# Substitutions in a minibinder against a phosphoribulokinase/uridine kinase domain protein

The target is a phosphoribulokinase/uridine kinase domain-containing protein from Apocrita.

Target sequence: MARWLIVGIGGATCSGKTTLSKKLHEFFKNSRLINQDSYFLSEDDPRHVHIPELNHHNWDILTSLDTSRMYADVLKILSGSNRSSSGANINSLNINKKIEETRVLILDGFLIFNDKPIAELCNLKYFLTLTKQQCWERRQQRVYDPPDVPGYFDKVIWPEYEKHLEEIKREDKINFIDGTMKQEEIFQRVLADISKAM

Starting binder sequence: EKVFEEILLSMMKKGPEEVAIFSRLMIFQARSLDYAKEMQRELLDRLRAKGKITDKQYDKLWEMFLERVEKARKKLEAEAAQ

All structures and effects on binding described here come from computed models of the complex, not from measurements.

## I7Y

The substitution I7Y, in the binder's first helix, is predicted to leave binding about the same. Isoleucine rests against a hydrophobic patch formed by the target's F27, F187 and L191. Tyrosine leans on target Q188 instead, while binder L25 picks up a contact with target I194. The new contacts may make up for the old ones. The starting design remains the parent sequence, meaning the best design so far and the one from which the next mutant is made.

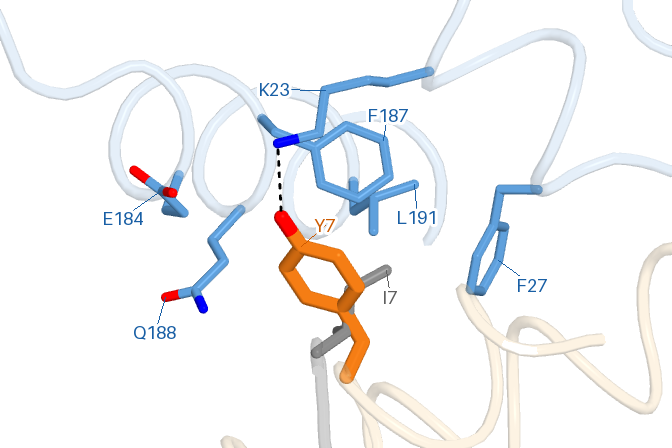
I7Y, with the old side chain in gray, the new one in orange, and target residues including F27, F187, Q188 and L191 in blue. In every panel, a dashed line is a polar contact in that particular model; the text follows the consensus of the predictions, so the two can differ.

## I7V/I27T/A30G

The mutant I7V/I27T/A30G is predicted to bind worse than the parent sequence. Valine offers less hydrophobic surface to target F27, F187 and L191. Binder I27, in the second helix, and A30, in the following loop, only graze target I99, but threonine and glycine could make that stretch of backbone less stable. The mutant has no reliably modelled position on the target, and the loss cannot be assigned to any one substitution. None is kept.

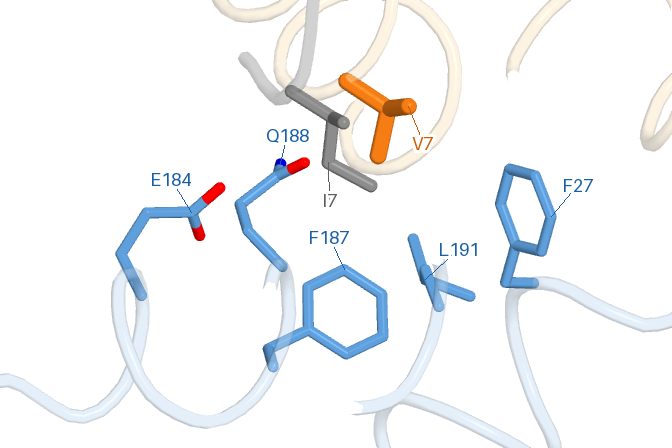
I7V, shown with target F27, E184, F187, Q188 and L191.

## K14M/Q29I/R31A

Together, K14M/Q29I/R31A are predicted to impair binding. In the parent sequence, K14 in the first helix hydrogen-bonds to target Q188. Binder Q29, in the second helix, hydrogen-bonds to the backbone of target F27 and K29 and lies against target F28, while binder R31 in the loop has no consistent partner.

Methionine and isoleucine side chains cannot donate those hydrogen bonds, which is a plausible cost. The mutant's placement is too uncertain to confirm this, and the parent sequence stays.

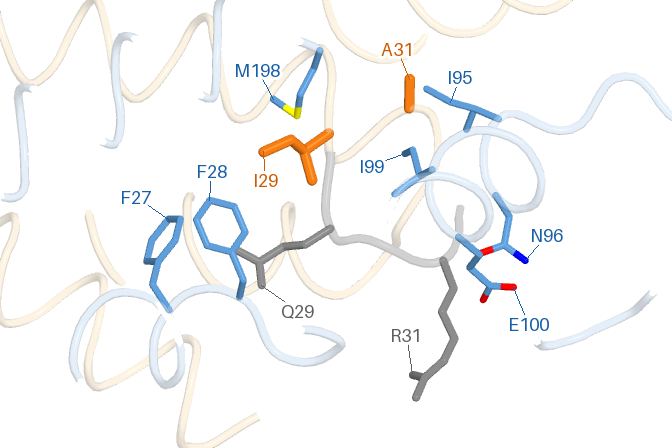
Q29I and R31A laid onto the parent's pose, with target residues including F27, F28, I99 and E100.

## R24N/F28L/A30L

Predicted binding diminishes with R24N/F28L/A30L. From the second helix, binder R24 hydrogen-bonds to target S195, and binder F28 sits among the target's F28, T102, V104 and M198. Note that both chains have a phenylalanine numbered 28.

Asparagine may be too short to reach target S195, leucine at binder position 28 replaces a flat ring with a branched shape, and A30L adds bulk near target I99. Any of these could matter, but no dependable arrangement of the complex emerges. The mutant is set aside.

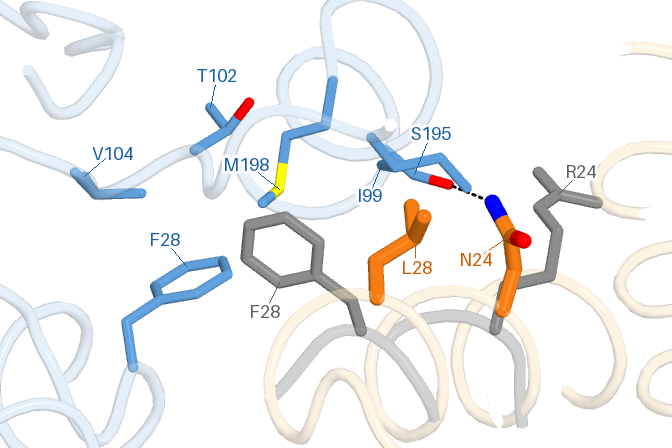
F28L and R24N in the binder, with target residues including F28, T102, S195 and M198.

## I21L/F28W/Q29F

The combination I21L/F28W/Q29F, all in the second helix, is predicted to bind worse. I21L reshapes the side chain that meets target A192. F28W puts a larger ring beside target F28 and M198, and Q29F removes the amide that hydrogen-bonds to the target's backbone. Neighbouring bulky rings might crowd this surface, although the model does not settle on a binding mode that could show it. The parent sequence is unchanged.

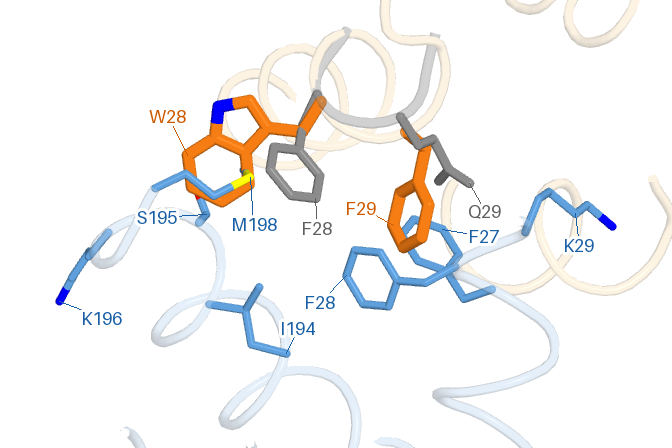
F28W and Q29F laid onto the parent's pose, with target residues including F27, F28, K29 and M198.

## I21S

On its own, I21S is predicted to diminish binding. This second-helix isoleucine covers target A192, whose methyl group suits a nonpolar partner. Serine is short and polar, and the mutant cannot be placed on the target with confidence. The likely inference is that even this modest hydrophobic contact helps seat the helix. I21 is retained.

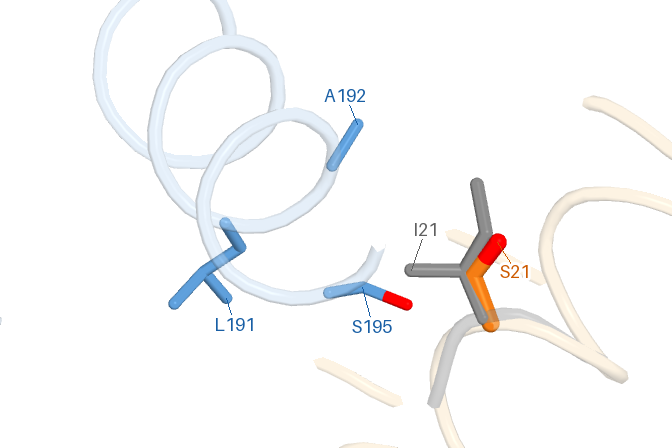
I21S laid onto the parent's pose, beside target L191, A192 and S195.

## I7L

I7L is predicted to improve binding. Leucine keeps the first helix in touch with target F27, F187 and L191 and also reaches target Q188. One turn away, binder V3 gains a contact with target F187.

Leucine and isoleucine have the same atoms, but leucine branches farther from the backbone and generally sits more comfortably in a helix. That may let this helix settle more closely against the target. I7L joins the parent sequence.

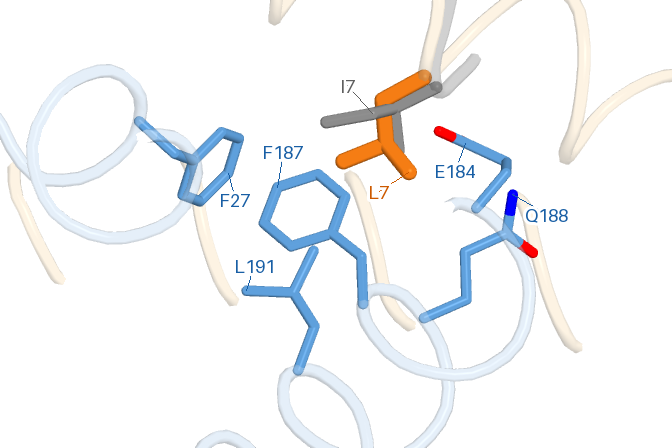
I7L among target F27, E184, F187, Q188 and L191.

## L25I

The L25I mutant is predicted to bind far worse. Binder L25 lies in the second helix at the centre of the interface, touching target F27, F28, L191 and S195. With isoleucine there, the model finds no trustworthy placement for the binder. Because size and hydrophobicity hardly change, shape is the probable cause: a branch next to the backbone may not fit this enclosed site. L25 stays.

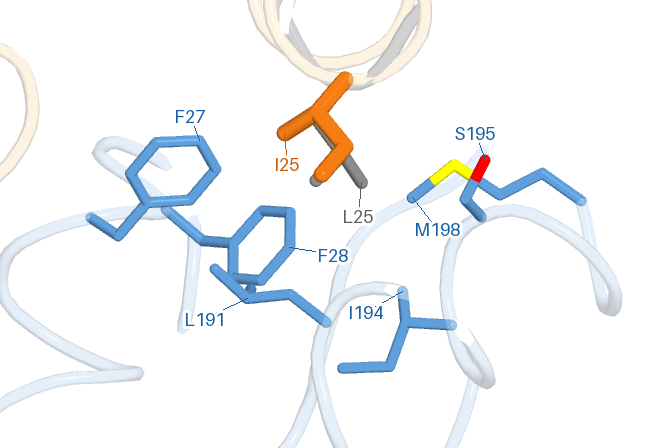
L25I laid onto the parent's pose, with target residues including F27, F28, L191 and S195.

## F4R

F4R, in the first helix, is predicted to boost binding. Phenylalanine lies against target F27 and K29. Arginine preserves both contacts, as its long hydrocarbon stem allows, and adds a hydrogen bond to the backbone of target F27.

There are apparent costs, since the new positive charge sits close to target K29 and binder R24 loses its hydrogen bond to target S195. The new backbone bond may outweigh them. The parent sequence now carries F4R/I7L.

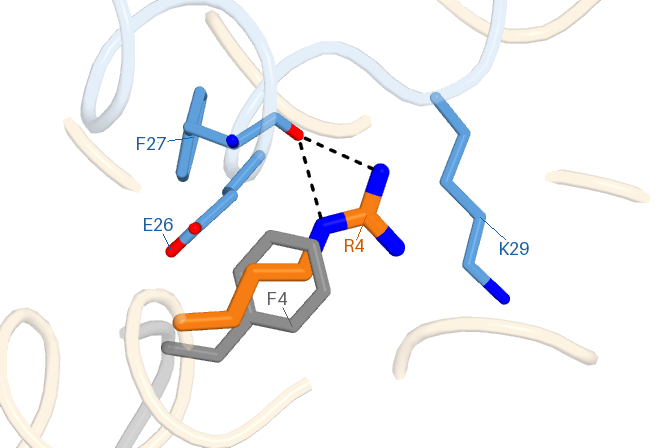
F4R beside target E26, F27 and K29.

## E1S

E1S is predicted to impair binding severely. The glutamate at the binder's N-terminus forms a salt bridge with target K29, whereas serine only brushes target E26. The binder shifts on the target, its M26 losing contact with target F27 and its L76 meeting target I95. One reading is that target K29 needs an acidic partner, particularly with binder R4 nearby. The substitution is not adopted here.

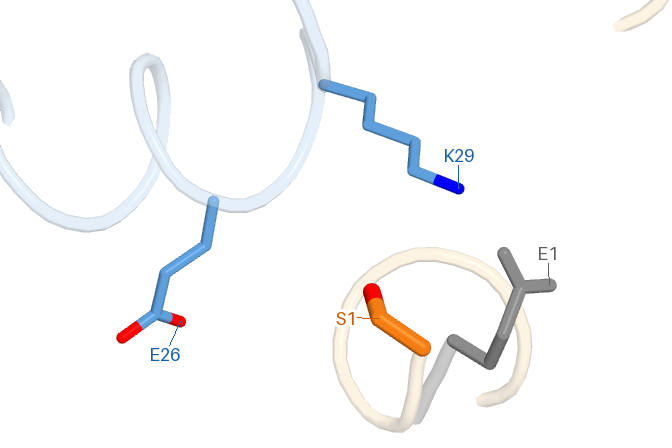
E1S, shown with target E26 and K29.

## L7A

L7A makes little difference to predicted binding. Alanine gives up leucine's close packing and only skims target F27, E184, F187 and Q188. Elsewhere, binder M11 reaches target L191 and binder R24 regains its bond to target S195. Binder M26 loses target F27, and binder F28 loses target F28 and T102.

The interface seems able to rearrange around a small residue here, so a well-packed side chain is not necessarily an essential one. The parent sequence keeps L7.

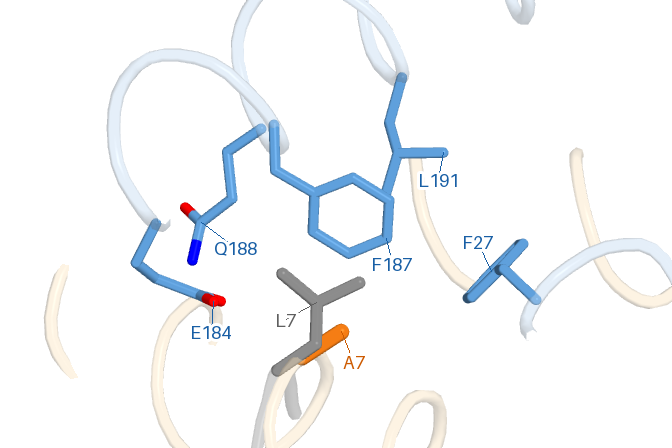
L7A among target F27, E184, F187, Q188 and L191.

## F28M

With F28M, the binder is predicted to bind much worse. In the parent sequence, this second-helix ring nestles against target F28, T102 and M198. Methionine is also hydrophobic but is more flexible, and the mutant yields no well-defined complex. In this sequence context, the rigid ring may be needed to hold the end of the helix in place. The parent sequence is unchanged.

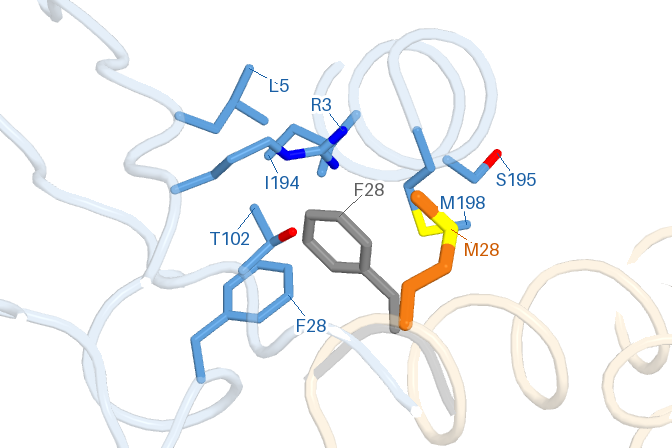
Binder F28M laid onto the parent's pose, with target residues including F28, T102, I194 and M198.

## A30G

A30G is predicted to have essentially no effect on binding. Glycine, like alanine, makes only glancing contact with target I99 from the loop, and binder R24 recovers its hydrogen bond to target S195. This hints that A30G was not the main problem in I7V/I27T/A30G, though the parent sequence has changed since then. It is not carried forward.

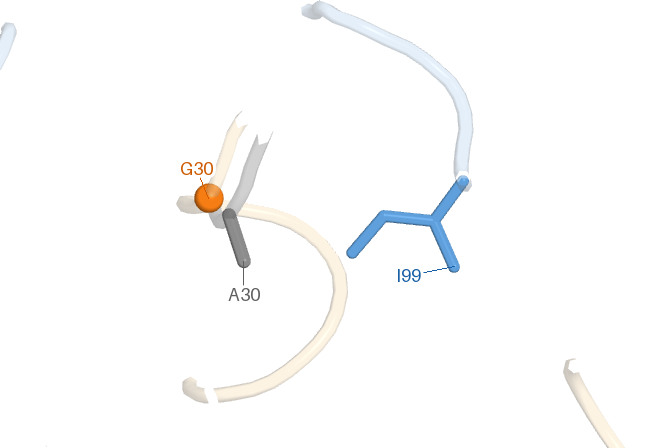
A30G next to target I99.

## V3W

V3W is predicted to diminish binding sharply. From the first helix, valine fits against target E26, F27 and F187. Tryptophan is much larger, and the binder's position becomes uncertain in the model. There is probably too little room for its ring system without pushing the helix away. V3 is retained.

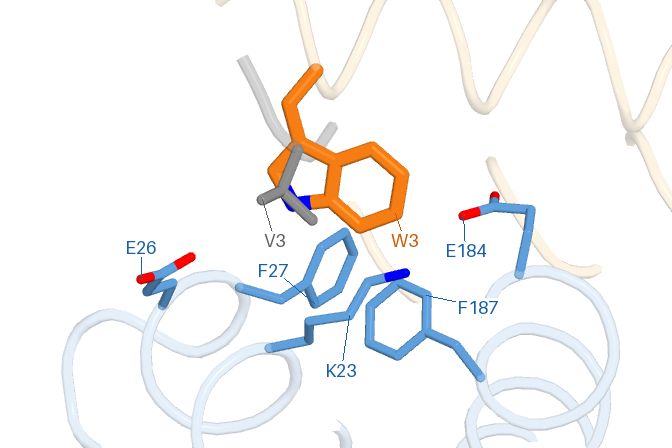
V3W, shown with target K23, E26, F27, E184 and F187.

## E1S/F28M/Y35E

The mutant E1S/F28M/Y35E is predicted to bind far better. Binder S1 has no lasting contact, but the salt bridge to target K29 now comes from E35 in the third helix, where tyrosine had no regular partner. Binder M28 keeps the ring's contacts with target F28, T102 and M198, adds target I194, and forms a hydrogen bond between its backbone and that of target T102.

Further backbone pairing joins binder R31 to target I99 and binder L33 to target K97, and R31 also rests on target E101. In exchange, binder R4 loses contact with target K29, binder M26 leaves target F27, and binder Q29 loses its bond to that residue's backbone.

E1S and F28M were each strongly unfavorable alone, so the effects are not additive. E35 may take over the role of E1 and draw the binder's loop against the target in a way that suits methionine. Y35E was not tried alone, so the credit belongs to the combination, which becomes the parent sequence.

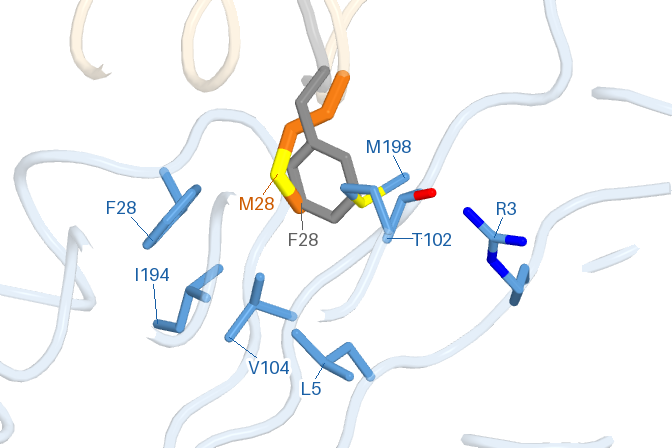
Binder F28M, with target residues including F28, T102, V104, I194 and M198.

## F22W/L33N/R73L

F22W/L33N/R73L is predicted to impair binding. In the second helix, W22 contacts target F27 as phenylalanine did. In the third, L33 lay against target I99 and paired its backbone with target K97, whereas N33 only lightly touches target N96 and K98. In the fourth, R73L removes a faint contact with target N96.

Binder R31 also loses its backbone bond to target I99, and binder D34 loses its salt bridge to target K97. These losses cluster around L33N, making it a likely but unproven cause. The mutant is dropped.

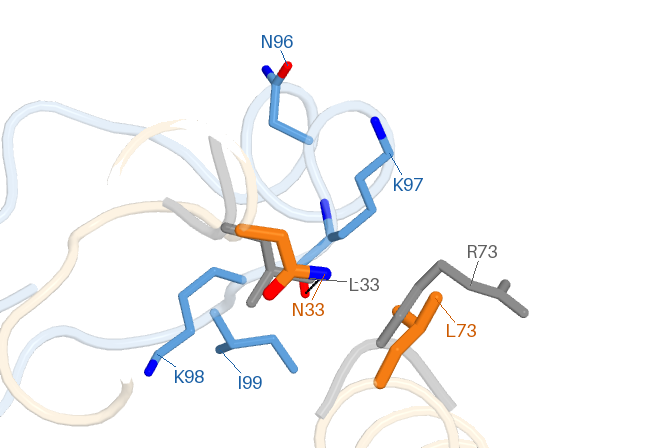
L33N and R73L beside target N96, K97, K98 and I99.

## The resulting design

The best design overall carries E1S/F4R/I7L/F28M/Y35E and is predicted to bind far better than the start, with a confidently modelled interface.

Final binder sequence: SKVREELLLSMMKKGPEEVAIFSRLMIMQARSLDEAKEMQRELLDRLRAKGKITDKQYDKLWEMFLERVEKARKKLEAEAAQ

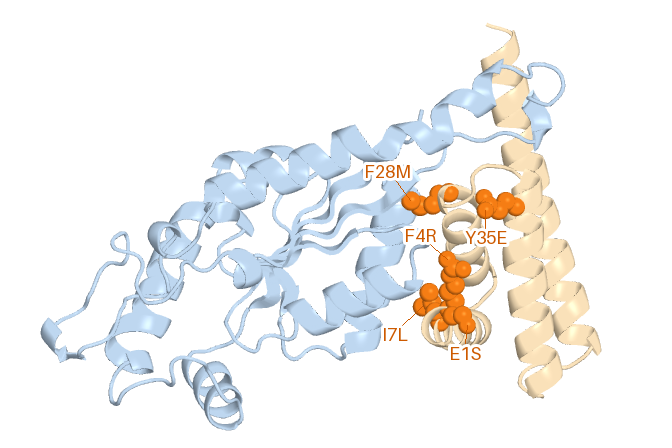
The whole final complex, with the target in pale blue, the binder in pale orange, and side chains that differ from the start as orange spheres.

## What this target wants from a binder

The predictions favor closely fitted hydrophobic side chains over the target surface formed by F27, F28, F187, L191, A192 and M198. On the binder, that means a compact valine at position 3, a nonpolar residue such as isoleucine at 21, and leucine at 25. Position 7 is more forgiving, though leucine is preferred to isoleucine. Position 28 favors phenylalanine unless methionine arrives with E1S and Y35E.

Around this core, the models favor arginine at binder position 4 and glutamine at 29 for hydrogen bonds to the target's backbone, along with an acidic partner for target K29 at position 1 or 35. The best design also holds target Q188 through binder S10 and K14, and pairs the backbone of binder residues 28, 31 and 33 with the target's K97 to T102 stretch.

The predictions argue against tryptophan at binder position 3, serine at 21, isoleucine at 25, disturbing that backbone pairing, and leaving target K29 without an opposite charge.